The only tryptophan in the target, a nuclear SET protein from the unclassified Parcubacteria group, lies in a loop, at a site that also takes in helices and short strands. A 64-residue minibinder was edited against this target, and each candidate was compared with the template, meaning the best design up to that point. All structures and binding effects here were computed, not measured, and may be mistaken.

Target sequence: MLLVKTYLASSKIHGIGLFAGQNIKKGKKTWGYTAGFDSALNPQKVKRMPQSLRDFIYTYASLSMTSHKYILGNDNVRFTNHSTSPNLEAVKIKGEVEKIARAKRDIKKGEELTIDYRTFDKEDATGDKGYLN

Starting binder: MPSSRRRRRRNDLFADLSLESLRAIAAADDEEGIEFLIGMLRQIAENTQDPEILRIIQEFLASQ

Backbone model:
């Protein structure tokens, strides 16, 4: 779940974006997988879902490099846009199965929060997709 | 085909947030997909102060 104040607004990058609702210092953990709140979905189960549900999961979930499950954030984290020059970074830490997100630099209230999808999403790591550029 | 299930960009659902685009999505989806769309729109509406976003969402929801 998100660990900092955020809000949603129109993004200059793409569609709806996630914005800092507070100043965030470099190194602050901003998101971590929370059991019982966030979802971890078996890929074989997702394949058998109705098309609209599959399309939703494929759009808003990430394929974990560690558990090989689709990780769906169940708060505003799902609106985090991709950037090749992000202000957030995905980091593997001891004792957590899923990578966490933390501030790569100081972030001011009102800045859009962005992350490089190639660093945490297995399906984007091989990335020849237009949205990754 | 590794890309067939990943044709959509992240946040592509709301890339062009307009009443026309929301109605097109709703017309193409089943009941479960429409329920997910409504849930996402309510989440956006509860977490934004942008009056144009709120107007579009409220108008769409009133027609459902």
């Amino acid at each position: 779940m998100l660990l900092v104040k955020t809000y949603l607004a129109s993004s200059k990058i793409h569609g709806i974006g996630l914005f800092a609702g507070q100043n965030i210092k470099k190194g602050k953990k901003t998101w971590g997988y929370t059991a019982g709140f966030d979802s971890a979905l078996n890929p074989q189960k997702v394949k058998r879902m109705p098309q609209s549900l599959r399309d939703f999961i494929y759009t808003y979930a990430s394929l974990s490099m560690t558990s090989h499950k689709y990780i769906l954030g169940n708060d505003n984290v799902r609106f985090t846009n991709h950037s090749t020059s992000p202000n957030l970074e995905a980091v593997k830490i001891k004792g957590e199965v899923e990578k966490i997100a933390r501030a790569k630099r100081d972030i001011k209230k009102g800045e859009e929060l962005t992350i490089d999808y190639r660093t945490f999403d297995k399906e984007d790591a091989t990335g020849d997709k237009g949205y990754l550029n | 085909m590794p890309s067939s299930r990943r044709r959509r960009r992240r946040n592509d659902l709301f890339a062009d947030l307009s009443l026309e685009s929301l109605r097109a999505i709703a017309a193409a989806d089943d009941e479960e997909g429409i329920e997910f769309l409504i849930g996402m729109l309510r989440q956006i509406a509860e977490n934004t102060q942008d009056p144009e976003i709120l107007r579009i969402i409220q108008e769409f929801l009133a027609s459902q």

## Candidate 1

R5S+R7Q+R8E replaced three arginines in the binder's N-terminal loop. They had no assignable contacts, because the starting design could not be placed reliably on the target. The predicted result was that binding deteriorated. The candidate could not be placed either, so no contact explained the loss, and the starting design remained the template.

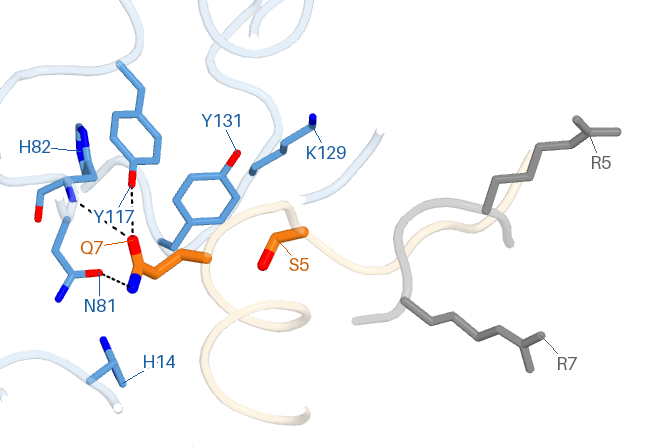
R7Q and R5S near target H14, Y117 and Y131, with the old binder overlaid on the new pose, old side chains in gray, new ones in orange and target residues in blue. Each close-up shows one of several predicted models, with close polar atoms joined by dashes; the description keeps to bonds found in a majority of the models.

## Candidate 2

R7Q+N47E+T48M altered the same loop, the end of helix 2 and the residue just beyond it, all without defined partners so far. Modelled binding showed a gain over the template.

A credible pose emerged. Binder E47 formed a backbone-to-backbone hydrogen bond with target L8 and a hydrogen bond to target N76. Binder M48 packed against target L8 and I16, while Q7 only grazed target K129. Strand pairing beside a hydrophobic contact plausibly anchored the binder, although no edit was tested alone. This became the template.

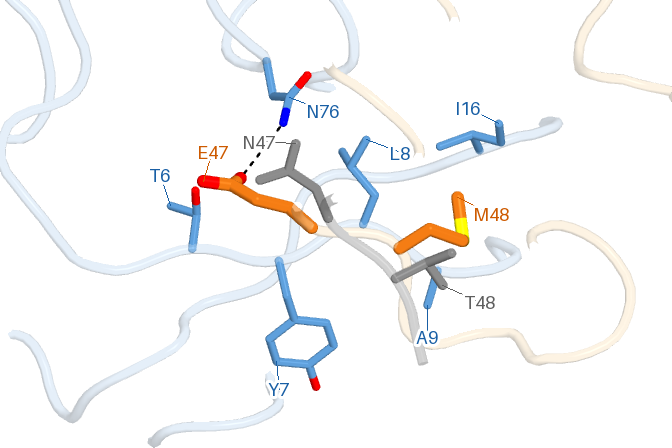
N47E and T48M beside target Y7, L8, I16 and N76.

## Candidate 3

Q7S+D29I+E47D changed the grazing glutamine, a loop aspartate hydrogen-bonded to target S52, and the glutamate bonded to target L8 and N76. Together the edits had essentially no effect on predicted binding.

Binder D47 kept both bonds, and S7 lay against target K129 and Y131. Binder I29 made no lasting contact, but its neighbors D30 and G33 now bonded to target S52, perhaps compensating. The template was retained.

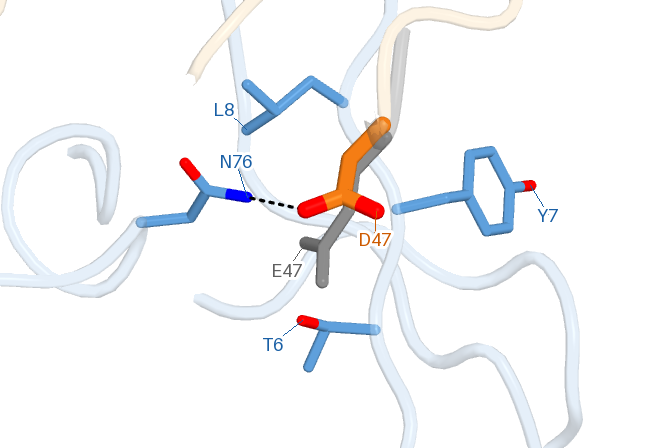
E47D beside target T6, Y7, L8 and N76.

## Candidate 4

N11F+D12H+D29F put rings at three binder loop positions. N11 had no regular partner, D12 hydrogen-bonded to target H14, and D29 to target S52. The computed verdict was a large loss.

The pose was no longer reliable. Removing both aspartates may have cost useful polar contacts, or the rings may not have fitted, but the causes could not be separated. The edits were dropped.

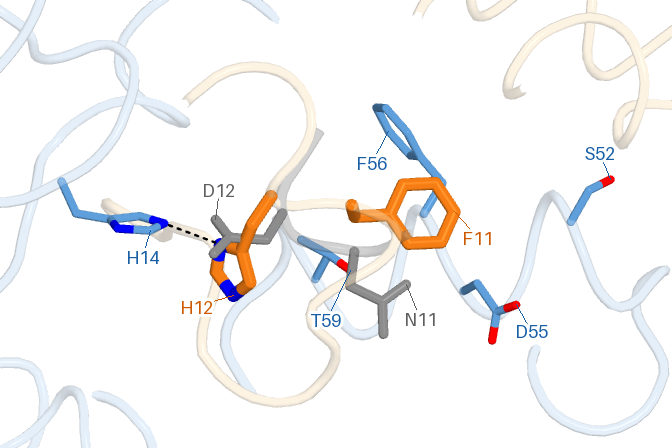
N11F and D12H, with target H14, S52, F56 and T59.

## Candidate 5

I44V removed one carbon from a helix 2 side chain that packed against target L8 and F79. The candidate was predicted to outperform the template.

Binder V44 kept those partners and added target I16, which binder I53 ceased to touch. Binder M40 gained packing on target Y60 and F79, and D30 bonded to target S52. The smaller side chain probably let the helix settle more snugly against the hydrophobic surface. I44V was carried forward.

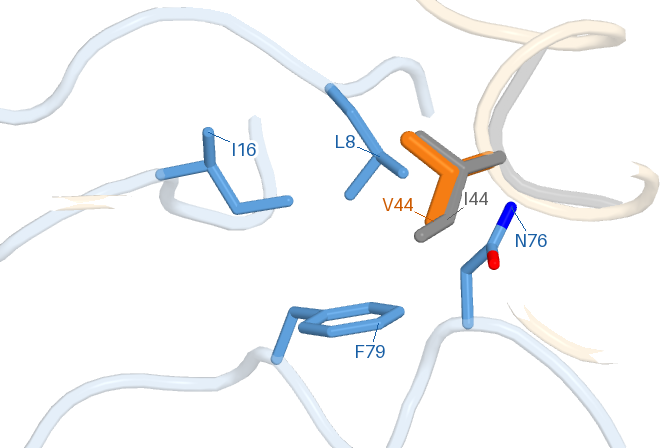
I44V among target L8, I16, N76 and F79.

## Candidate 6

Q7S, now alone, shortened a binder loop residue that brushed target Y131. It appeared in the model to leave complex formation unaffected.

The serine brushed target T59 instead. Binder S4 paired its backbone with target T80, and binder R5 formed salt bridges with target D121 and D124. These additions brought no net benefit, possibly because the loop had several comparable arrangements. The template stayed.

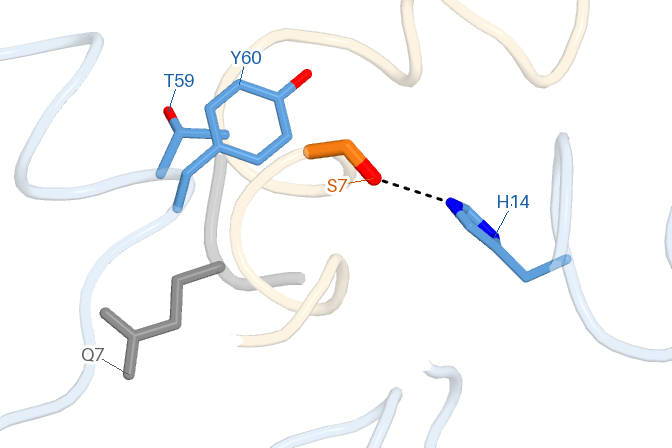
Q7S near target H14, T59 and Y60, with the old binder overlaid on the new pose.

## Candidate 7

M40H replaced a helix 2 methionine nestled against target F56, Y60 and F79. The upshot was that predicted binding deteriorated sharply.

No dependable pose remained. Methionine is flexible and nonpolar, well suited to filling space among aromatic rings. Histidine is rigid and has nitrogens that need hydrogen-bond partners, which probably made it a poor fit here. M40 was kept.

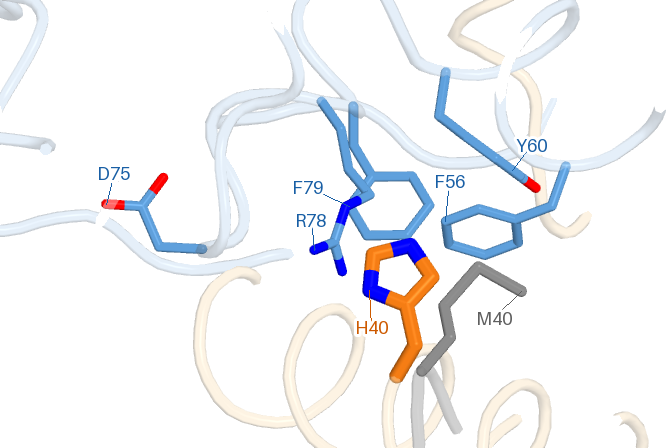
M40H among target F56, Y60, R78 and F79, with the variant overlaid on the earlier pose.

## Candidate 8

R5K+Q7M+V44I combined two loop edits with a return to isoleucine. In the template, binder R5 packed on target Y58 and bonded to the backbones of Y58 and T59. Binder Q7 skimmed target Y131, and V44 touched target L8, I16 and F79. Modelled binding showed a heavy loss relative to the template.

Binder K5 gained salt bridges to target D121 and E123, and M7 packed on target I13, H14 and Y131. However, I44 lacked the I16 contact, and binder R6 and D30 lost their contacts with target Y131 and S52, respectively. The reversion probably contributed, in keeping with candidate 5, but the loop edits may have too. None was kept.

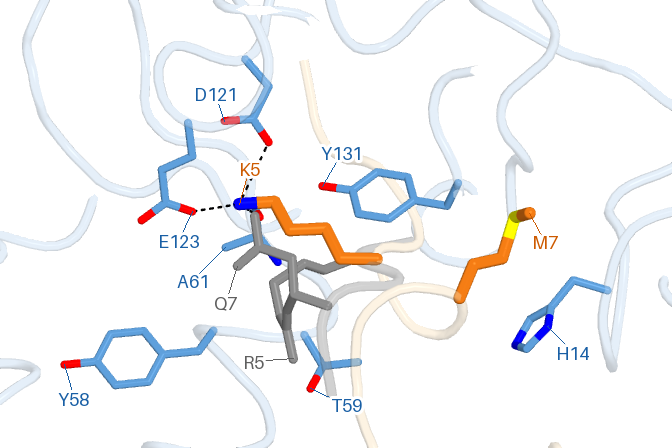
R5K and Q7M near target H14, T59, D121, E123 and Y131.

## Candidate 9

Q49R changed a binder loop residue that packed on target Y7 and paired its backbone with target L8. This edit improved predicted binding.

The arginine had the same partners, so the contacts did not explain the gain. A long, positively charged side chain can lie favorably across a tyrosine ring, which was one possible reason. This became the template.

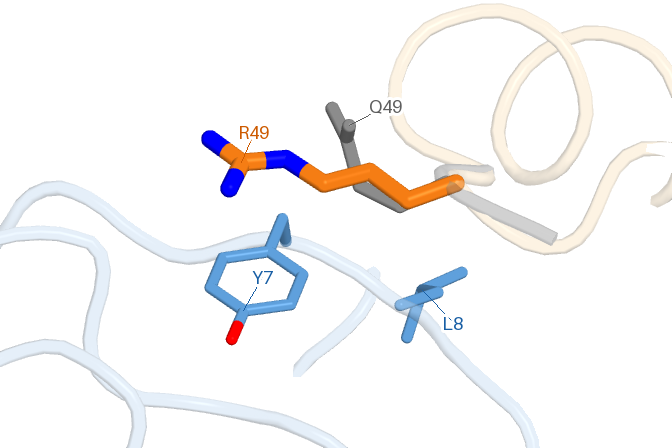
Q49R beside target Y7 and L8.

## Candidate 10

Q7S was tried in the new template, where the glutamine rested on target H14. The computed verdict was neutral.

The serine had no persistent partner, suggesting that the H14 contact was worth little. Q7 stayed.

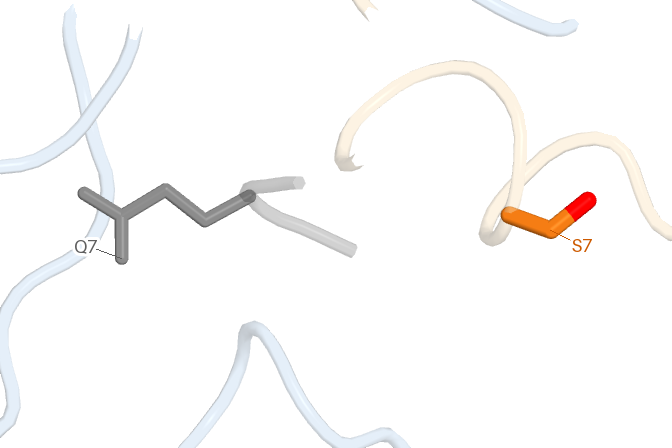
Q7S, with the old binder overlaid on the new pose and no target residue near enough to draw.

## Candidate 11

N11Y replaced a binder loop asparagine that now hydrogen-bonded to target N81. The candidate was predicted to underperform the template.

The tyrosine found no stable contact, and the pose shifted. Together with candidate 4, this suggested that an aromatic ring was unwelcome at position 11. The edit was dropped.

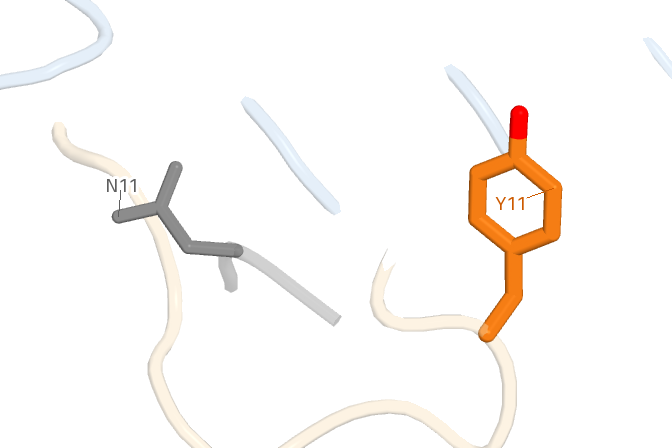
N11Y, with the old binder overlaid on the new pose and no target residue within drawing range.

## Candidate 12

R8K+D29Y+F36L changed a loop arginine with no regular partner, the aspartate lying against target S52, and a helix 2 phenylalanine packed on target L53 and F56. In the model, the set seemed to favor complex formation.

Binder K8 remained unengaged, Y29 and L36 kept their predecessors' partners, and binder E32 newly packed on target L53. Leucine may have fitted the target helix more closely, but no edit could be credited individually. All three entered the template.

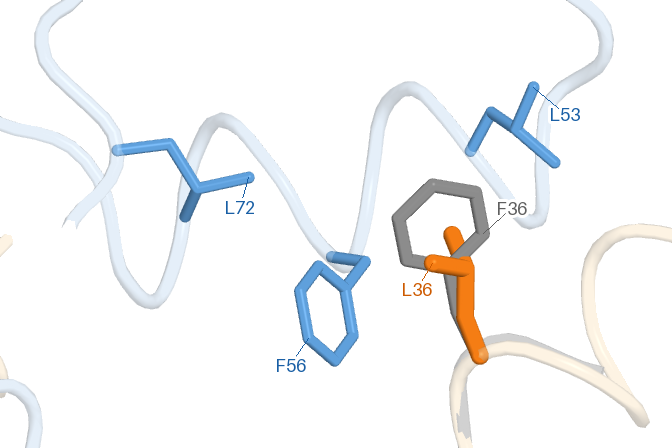
F36L beside target L53, F56 and L72.

## Candidate 13

I25E+Q43E+I57V changed one residue in each binder helix. Neither isoleucine engaged the target consistently, whereas Q43 hydrogen-bonded to target N74, N76 and R78. Overall, predicted binding held steady.

Binder E43 exchanged that network for a salt bridge with target R78, while E25 and V57 stayed unengaged. Binder R10, N11 and Y29 gained contacts with target R78, N81 and F56, respectively. Gains and losses may have balanced, and the template was unchanged.

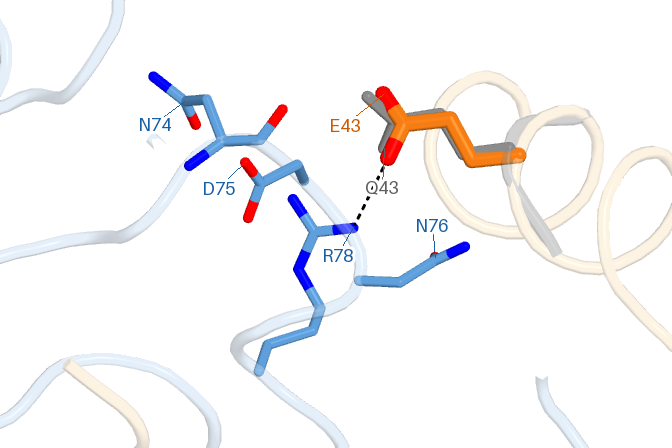
Q43E beside target N74, D75, N76 and R78.

## Candidate 14

L37F enlarged a helix 2 residue that had no lasting contact with the target. Modelled binding was on a par with the template.

The ring only just reached target F56, and the backbone of binder D30 bonded to target S52. Position 37 probably lay too far toward the rim for added bulk to help, and L37 was retained.

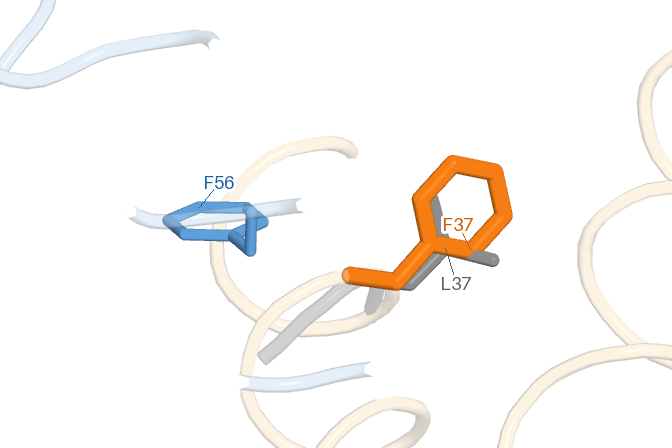
L37F near target F56.

## Candidate 15

D30E+L36V+D50E made three conservative changes. Binder D30 hydrogen-bonded to target S52, L36 packed on target L53 and F56, and D50 hydrogen-bonded to target S10. The edits severely impaired predicted binding.

Binder E30 lost its partner, V36 reached only target F56, and E50 lay against target A9 and S10 without the hydrogen bond. Binder E32, Q43 and E47 also lost contacts with target L53, N76 and T6, respectively. Side-chain length evidently mattered somewhere in this set, although the blame could not be divided. The template stood.

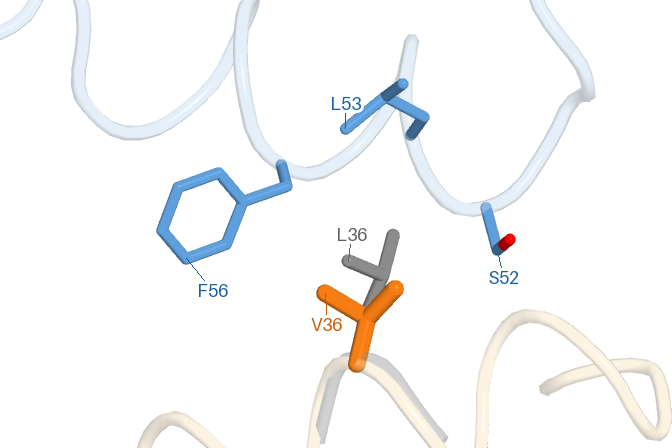
L36V beside target S52, L53 and F56, with the old binder overlaid on the new pose.

## Candidate 16

R5Y+K8L+G33N changed an arginine that grazed target T59, an unengaged lysine, and a helix 2 glycine that just met target S52 and L53. The computed verdict was a large loss.

Binder Y5 made only glancing contacts, L8 packed on target H14, and N33 bonded to target S52 and packed on L53. Meanwhile, binder D30 lost target S52, and E32 and L36 both lost target L53. A side chain at position 33 may have wedged the helices apart, though the loop edits could also have been responsible. These edits were discarded.

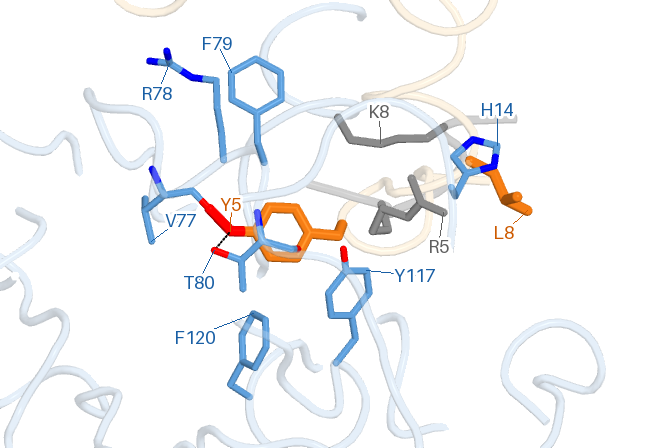
R5Y and K8L, with target H14, R78, F79, Y117 and F120.

## The final design

Candidate 12 was the best overall, carrying R7Q+R8K+D29Y+F36L+I44V+N47E+T48M+Q49R. Its predicted binding far exceeded that of the start, and its interface was modelled with confidence.

Final binder: MPSSRRQKRRNDLFADLSLESLRAIAAAYDEEGIELLIGMLRQVAEEMRDPEILRIIQEFLASQ

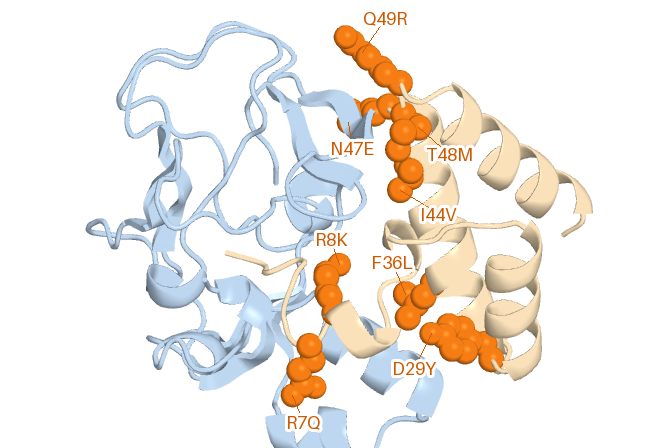
The whole final complex, with the target pale blue, the binder pale orange and side chains that differ from the start as orange spheres.

## What the target wanted

The predictions favored a hydrophobic face along binder helix 2 and the loop after it. Flexible M40 lay among target F56, Y60 and F79, small V44 against target L8 and F79, L36 against target L53 and F56, and M48 against target L8 and I16. Single edits supported methionine over histidine at 40 and valine over isoleucine at 44.

Beside this face, the favored design paired the backbones of binder residues 47 and 49 with target L8, and arginine was preferred to glutamine against target Y7. Polar side chains lined the edges: binder Q43 at target R78, E47 at target T6 and N76, and the short aspartates D12, D30 and D50 at target H14, S52 and S10. Binder M1 and P2 covered the target's tryptophan, W31, and F14 touched target I16 and F79, but these were never edited.

The predictions argued against histidine in the aromatic cluster and a bulky ring at binder position 11. Less certainly, because the edits came in groups, they disfavored enlarging G33, shortening L36, lengthening D30 or D50, and replacing R5. Serine at position 7 and phenylalanine at 37 made little difference, and extra contacts from the N-terminal loop did not reliably signal stronger predicted binding.